Designing a minibinder against the ribonuclease P protein

The target is the protein component of ribonuclease P from Chloroflexota, part of the enzyme that trims precursor tRNAs.

Target sequence: MQKRFRLTRTDDFKRVRQTGKSFAHPLVVLVIQAHDSKEHLKIGITAGKTVGIAVHRNRAKRLLREAMRMLIPNIASGYDLILVARQKLVTASLTDTRSALINLFQRANLLTKLDD

Starting minibinder, 74 residues: MSDLSDEEKLEILAAFFDIREMLENGMSKEEIVDTMLKLGGFSKKQVRRILAAALKGEAPRGFKEFWKLIEKAQ

Predicted structure:
Amino acid sequence: MQKRFRLTRTDDFKRVRQTGKSFAHPLVVLVIQAHDSKEHLKIGITAGKTVGIAVHRNRAKRLLREAMRMLIPNIASGYDLILVARQKLVTASLTDTRSALINLFQRANLLTKLDD
Amino acid sequence: MSDLSDEEKLEILAAFFDIREMLENGMSKEEIVDTMLKLGGFSKKQVRRILAAALKGEAPRGFKEFWKLIEKAQ
């Protein structure tokens, strides 16, 4: 995932946590918050502690970053997003991870046309 | 729980949904606590509080409502 889309500031995580809507999938939780700038899109990725040891946490985060890299062109701008890996993501494929994210973005009404 | 970082609070949200799934799959409270302690990352007190929140109600629509549910749980 390109660095310009990464949500990295602690204060940004706090803002999304305090006011964001949440959507759950068996593999990942999505938290979203609208941003004042309609061109803005930043994505934070973390792994829940139930994911386990550091190797598993890093794998889960890498899976999410790679799946997001492919999906960013299809995501509506104007939002801050946080993805929280759940325990089951540790054993998921990239295909399963992408499907989970598509499900979440559809439910959040953030998915633009995929056939475009 | 009152001095947690924002990232830690989001990790609790993920754990909340993990525990709800364990409950839906028929795991007992003792089995859930043991499982969560083996996975690590939370104290027994934290696990019991998250479990209590999961037992009380529906999935919250947003993080603010979720955190209120955690704060009420004992």

The target site combines nonpolar strand residues, including A24, V29, V31, I82 and V84, with basic residues on nearby helices and loops, including R17, K49, R86 and K88. All structures and outcomes here are computed predictions, unverified by experiment. Each variant is compared with the template, the best design so far.

Problem. How does L39R change affinity for the target?

Solution. It probably raises it. In binder helix 2, leucine lies against target T50, whereas arginine reaches target Q87. Elsewhere the binder gains packing on target V84 and T50 but loses polar links to T46, T50 and R57, so the contacts offer no clear explanation. L39R enters the template.

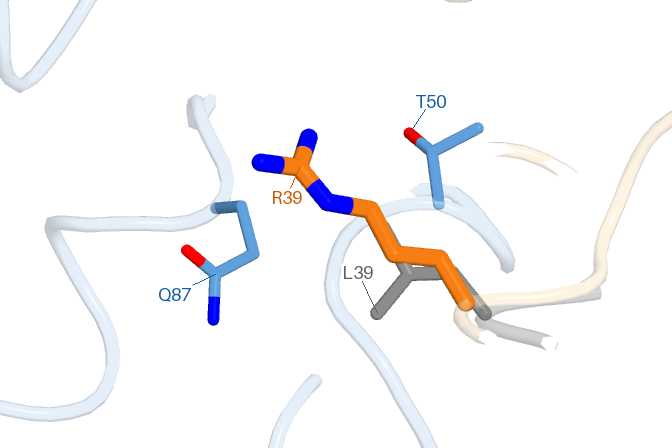
L39R with target T50 and Q87, showing the old side chain in gray, the new in orange and target residues in blue. Each close-up shows one of several predicted models, with close polar atoms joined by dashes; the text counts only contacts that most of the models share.

Problem. Assess whether the K64H variant is likely to gain or lose affinity.

Solution. Likely neither. Both side chains, in binder helix 4, only graze target R17 and Q18, so little seems to be at stake. The template keeps K64.

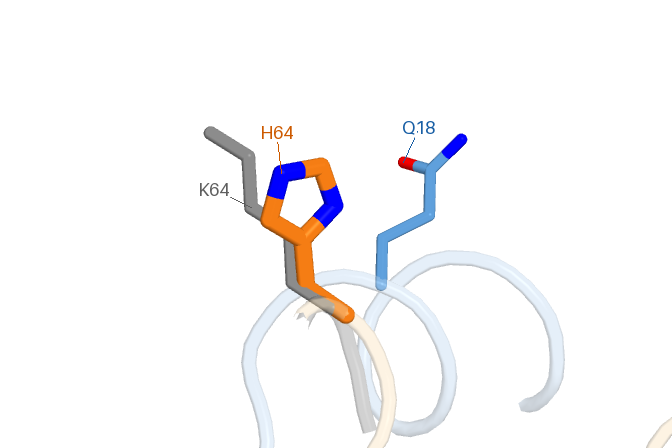
K64H with target Q18.

Problem. True or false: D6E/G41R strengthens binding.

Solution. False; predicted binding weakens. In the template, D6 of helix 1 rests against target K14 and forms a salt bridge with R17, while loop residue G41 skims target K49. The variant cannot be placed reliably, leaving the cause unknown, and both edits are dropped.

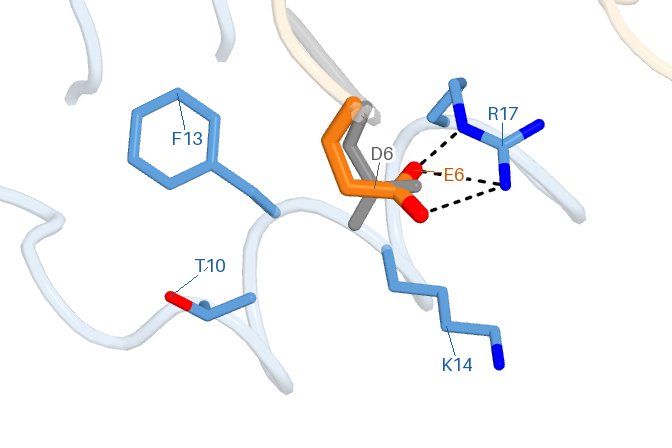
D6E with target T10, F13, K14 and R17.

Problem. Can F42Q/F63W be regarded as beneficial for engaging the target?

Solution. No, it is predicted to be detrimental. Binder loop residue F42 lies against target T50, and F63 in helix 4 against target R17. Removing one ring or enlarging the other might spoil the fit, but without a dependable pose we cannot tell.

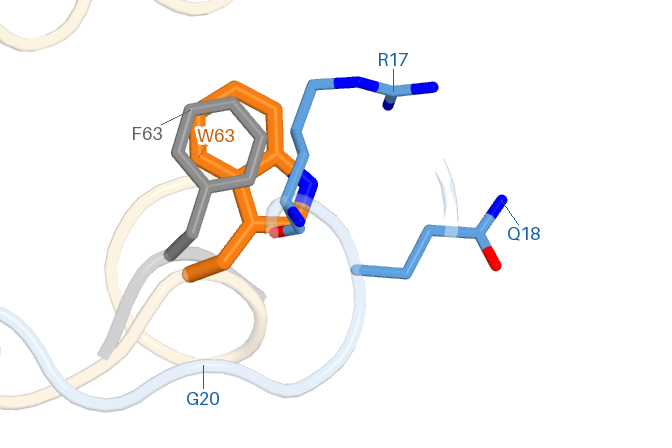
F63W with target R17, Q18 and G20.

Problem. Weaker or stronger: the binder with R39Q?

Solution. Weaker, as modelled. Arginine leans on target Q87, while the shorter, neutral glutamine only brushes target K49, T50 and Q87. That lighter contact need not be the cause of the loss. R39 stays.

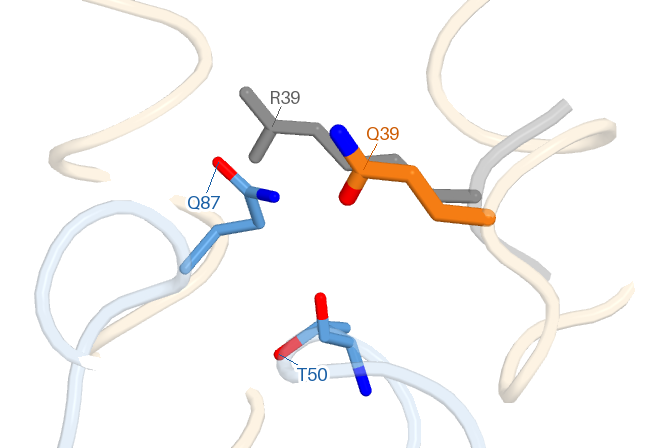
R39Q with target T50 and Q87.

Problem. Before I put A14V on the order sheet, tell me: does it hurt binding?

Solution. Yes, binding is expected to suffer. A14 in binder helix 1 sits just at the surface of target V84, A85 and R86. The variant has no trustworthy pose, but branched valine may crowd this spot, and it also favors helices less than alanine does.

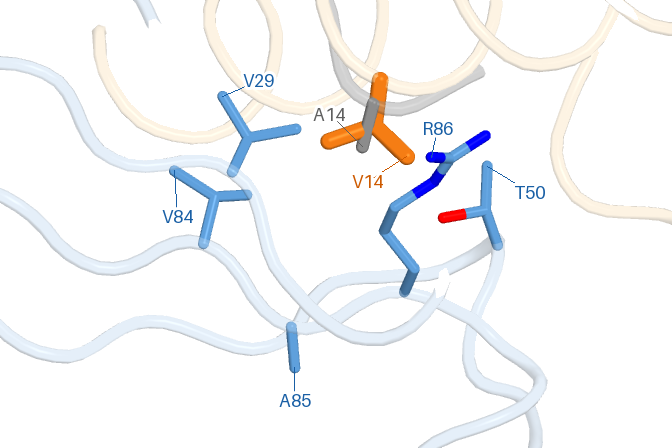
A14V with target V29, T50, V84, A85 and R86.

Problem. What does F17I/E21N do to affinity?

Solution. It probably lowers it sharply. In binder helix 1, F17 covers target A24 and V29, and E21 forms salt bridges with target R86 and K88. The variant gives up both ring and charge and cannot be positioned with confidence, so neither edit can be blamed alone.

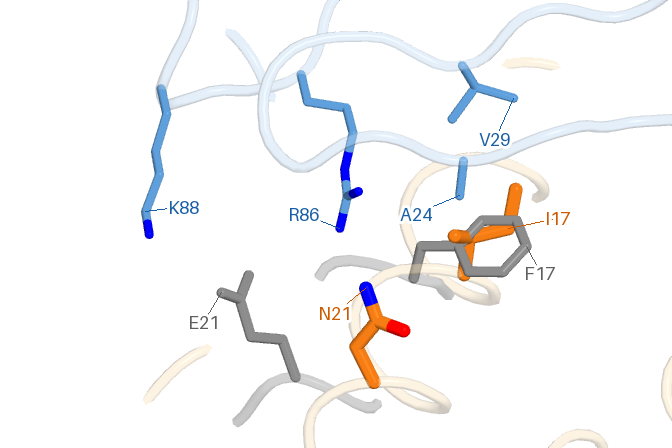
F17I/E21N with target A24, V29, R86 and K88.

Problem. Is the L13I/F42P variant likely to gain or lose affinity?

Solution. Likely to lose it. Binder L13, in helix 1, lightly touches target V29 and V31, while binder F42 meets target T50. The new contacts are uncertain; isoleucine might strain the helix, or proline might reshape the loop.

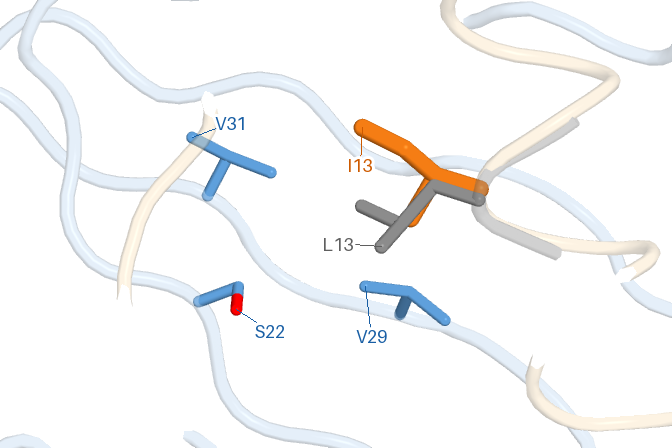
L13I with target S22, V29 and V31.

Problem. True or false: G62S/F63M strengthens binding.

Solution. True; predicted binding improves greatly. Binder loop position 62 stays in marginal contact with target G20 and K21. M63 retains phenylalanine's packing against target R17 and backbone hydrogen bond to G20, and adds packing against target Q18, G20 and V31. Nearby, binder K64 meets target T19 and binder W67 hydrogen-bonds to the target R17 backbone. Flexible methionine may settle in better than a rigid ring, though serine could also contribute. Both edits join the template.

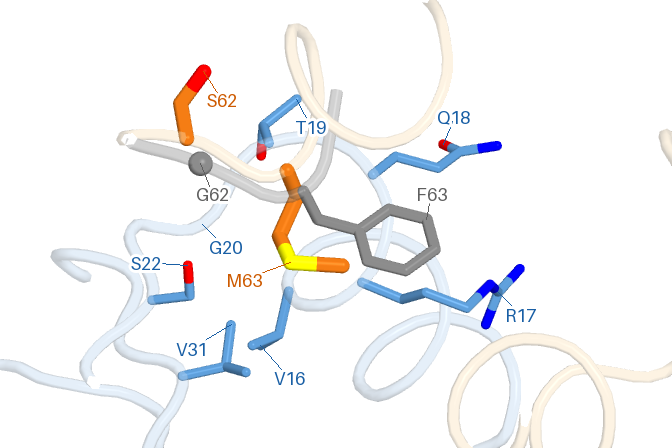
G62S/F63M with target R17, Q18, T19, G20 and V31.

Problem. Can A14Q/R61H be counted as beneficial?

Solution. No, it is computed to be highly detrimental. Unlike alanine, binder Q14 presses against target V84, A85 and R86 and hydrogen-bonds to T50. Binder loop position 61 goes from a faint touch to a backbone hydrogen bond with target S22. However, binder L13 loses its contact with target V29, and binder W67 its bond to target R17. Extra bulk at 14 may displace the binder, but the two edits are not separated here.

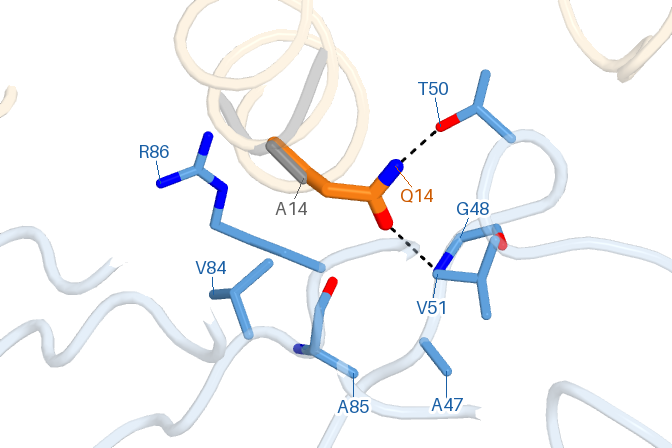
A14Q with target T50, V84, A85 and R86.

Problem. Weaker or stronger: the binder with F17T/M63Q?

Solution. Much weaker, by prediction. Binder F17 and M63 cover nonpolar target residues, including A24, V29 and V31. Polar replacements presumably suit that surface poorly, although no reliable pose shows which matters more.

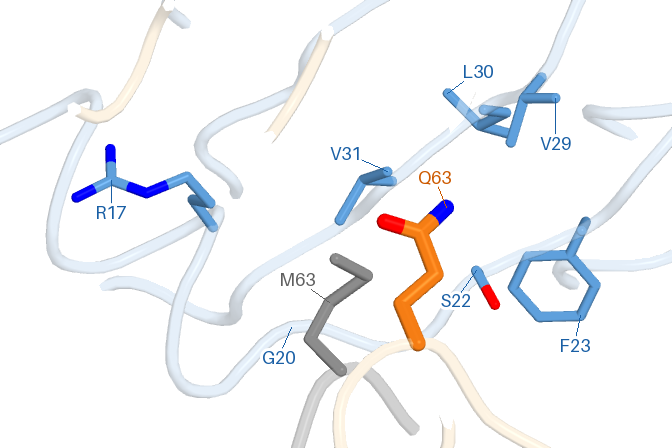
M63Q laid onto the template's pose, with target R17, G20, S22, V29 and V31.

Problem. Before I order E11H, does it hurt binding?

Solution. No, it is predicted to help a great deal. In binder helix 1, glutamate simply rests on target G48. Histidine lies across target T46, A47 and G48, hydrogen-bonding to T46 and the G48 backbone. Binder E7 also gains a bond to target T46, and binder L10 trades target V84 for F13. A ring that both packs and hydrogen-bonds seems to suit this uncharged stretch. E11H enters the template.

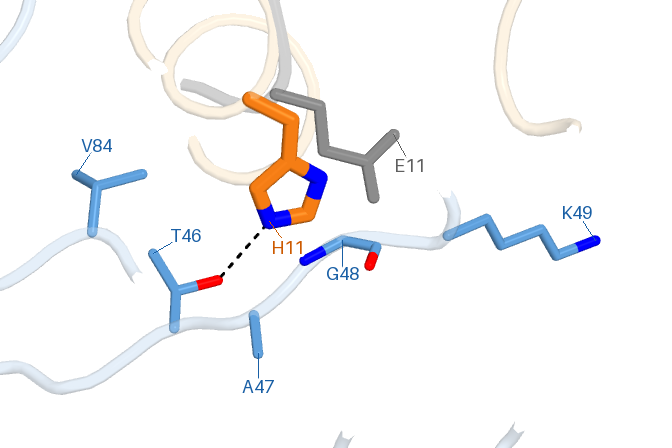
E11H with target T46, A47, G48, K49 and V84.

Problem. How does K9L change affinity?

Solution. It probably leaves it unchanged. In binder helix 1, both residues lie against target R17. Leucine removes a close pairing of positive charges, but that repulsion apparently costs little. K9 stays.

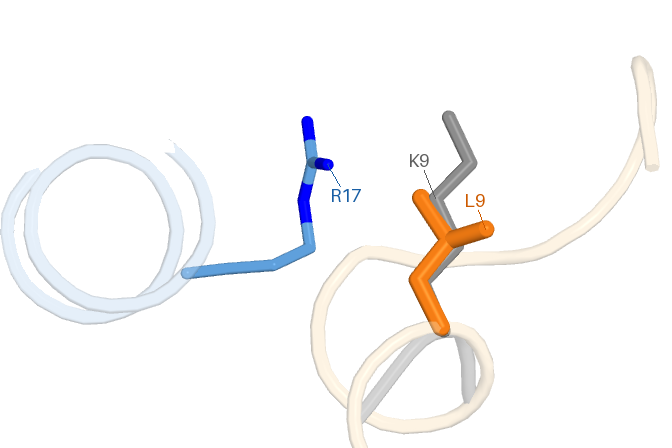
K9L with target R17.

Problem. Assess whether A14F/P60Q is likely to gain or lose affinity.

Solution. Likely to lose a lot. Binder A14 grazes target V84, A85 and R86, and binder loop residue P60 grazes target S22. The variant's placement is unresolved. Crowding would fit all three larger residues tried at 14, though losing the proline may also matter.

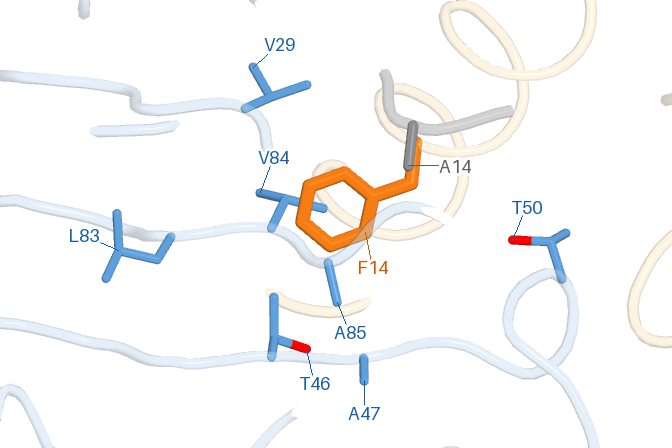
A14F laid onto the template's pose, with target V29, T46, T50, V84 and A85.

Problem. True or false: D18E/R39A strengthens binding.

Solution. False; modelled binding is essentially unchanged. In binder helix 1, E18 keeps aspartate's salt bridge to target R86, adding packing there and a hydrogen bond to the target Q87 backbone. Binder A39 gives up arginine's hold on target T50 and Q87. The effects could cancel, or both could be small. Neither edit is kept.

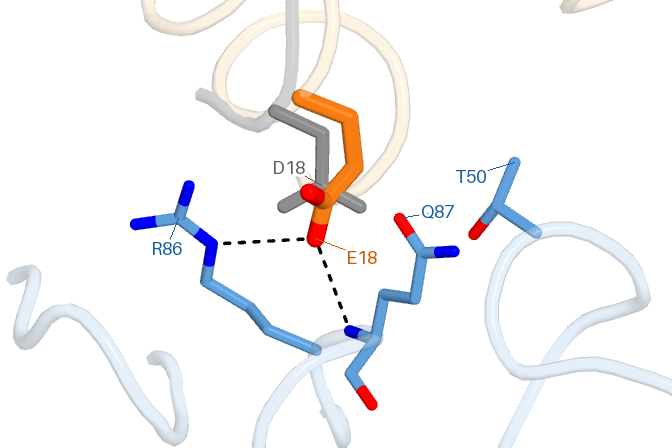
D18E with target T50, R86 and Q87.

Problem. Can E21Q be regarded as beneficial?

Solution. No, it is predicted to be inconsequential. Glutamine loses the salt bridges to target R86 and K88 and scarcely reaches R86. Such bridges may earn little when water competes for the charges. E21 stays.

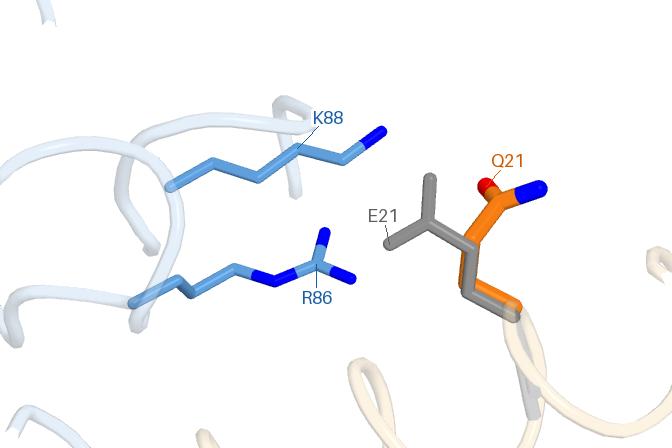
E21Q with target R86 and K88.

Problem. Weaker or stronger: the binder with D18E alone?

Solution. Neither, as computed. The added contacts with target R86 and Q87 return without benefit, so D18 stays. This suggests that R39A also costs little in this template, and that lost arginine contacts do not fully explain the earlier R39Q result.

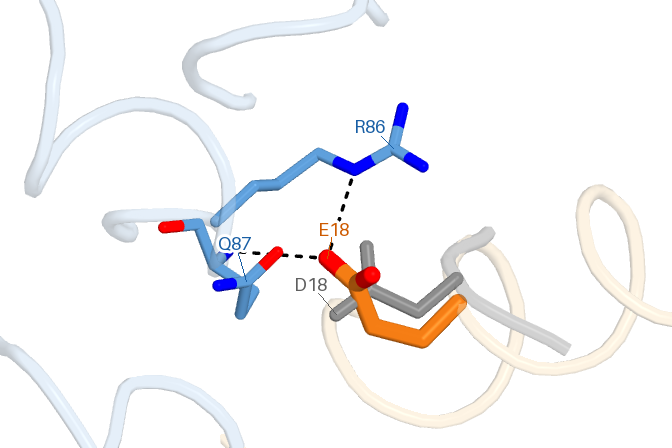
D18E with target R86 and Q87.

Problem. Before F17Y goes on the order sheet, does it hurt binding?

Solution. No, it is expected to be neutral. Tyrosine keeps phenylalanine's contacts with target A24, V29 and R86, suggesting that the ring does the work and the hydroxyl adds little. The template keeps F17.

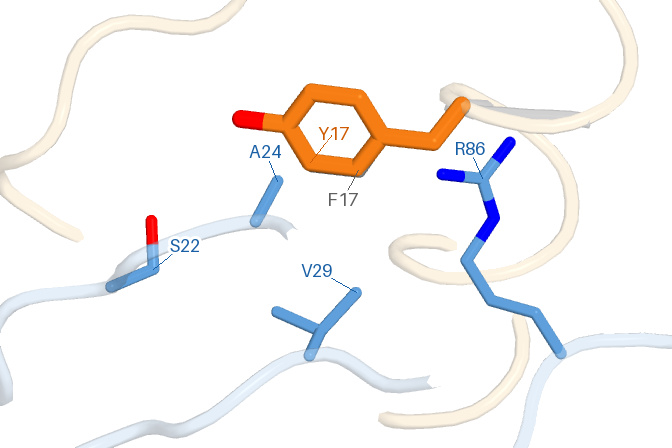
F17Y with target S22, A24, V29 and R86.

The best design overall carries E11H/L39R/G62S/F63M. It has a confidently modelled interface and is predicted to bind far better than the starting design.

Final sequence: MSDLSDEEKLHILAAFFDIREMLENGMSKEEIVDTMLKRGGFSKKQVRRILAAALKGEAPRSMKEFWKLIEKAQ

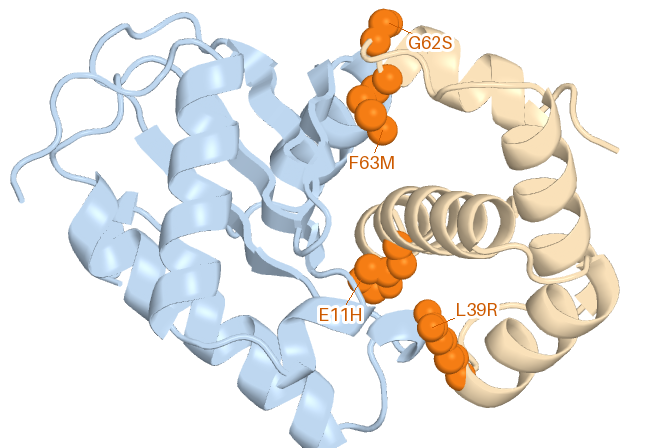
The final complex, with the target in pale blue, the binder in pale orange and side chains that differ from the start as orange spheres.

So what does this target want? The predictions favor an interface carried by binder helix 1, with histidine at 11 against target T46 to G48, an aromatic ring at 17 over target A24 and V29, and a small alanine at 14. Binder L10 and L13 add nonpolar packing, while binder D6 and D18 pair with target R17 and R86. At a second patch, around target G20 and V31, they favor serine at 62 together with methionine at 63. At binder position 39, arginine fares better than leucine or glutamine, though alanine appears tolerable.

The predictions argue against bulk at binder position 14 and, less certainly because those edits come in pairs, against replacing F42 or putting small or flexible polar residues at 17 and 63. Although the site is rich in positive charge, changing the charge at binder positions 9, 21 or 64 makes little computed difference, so close fit appears to be the better guide.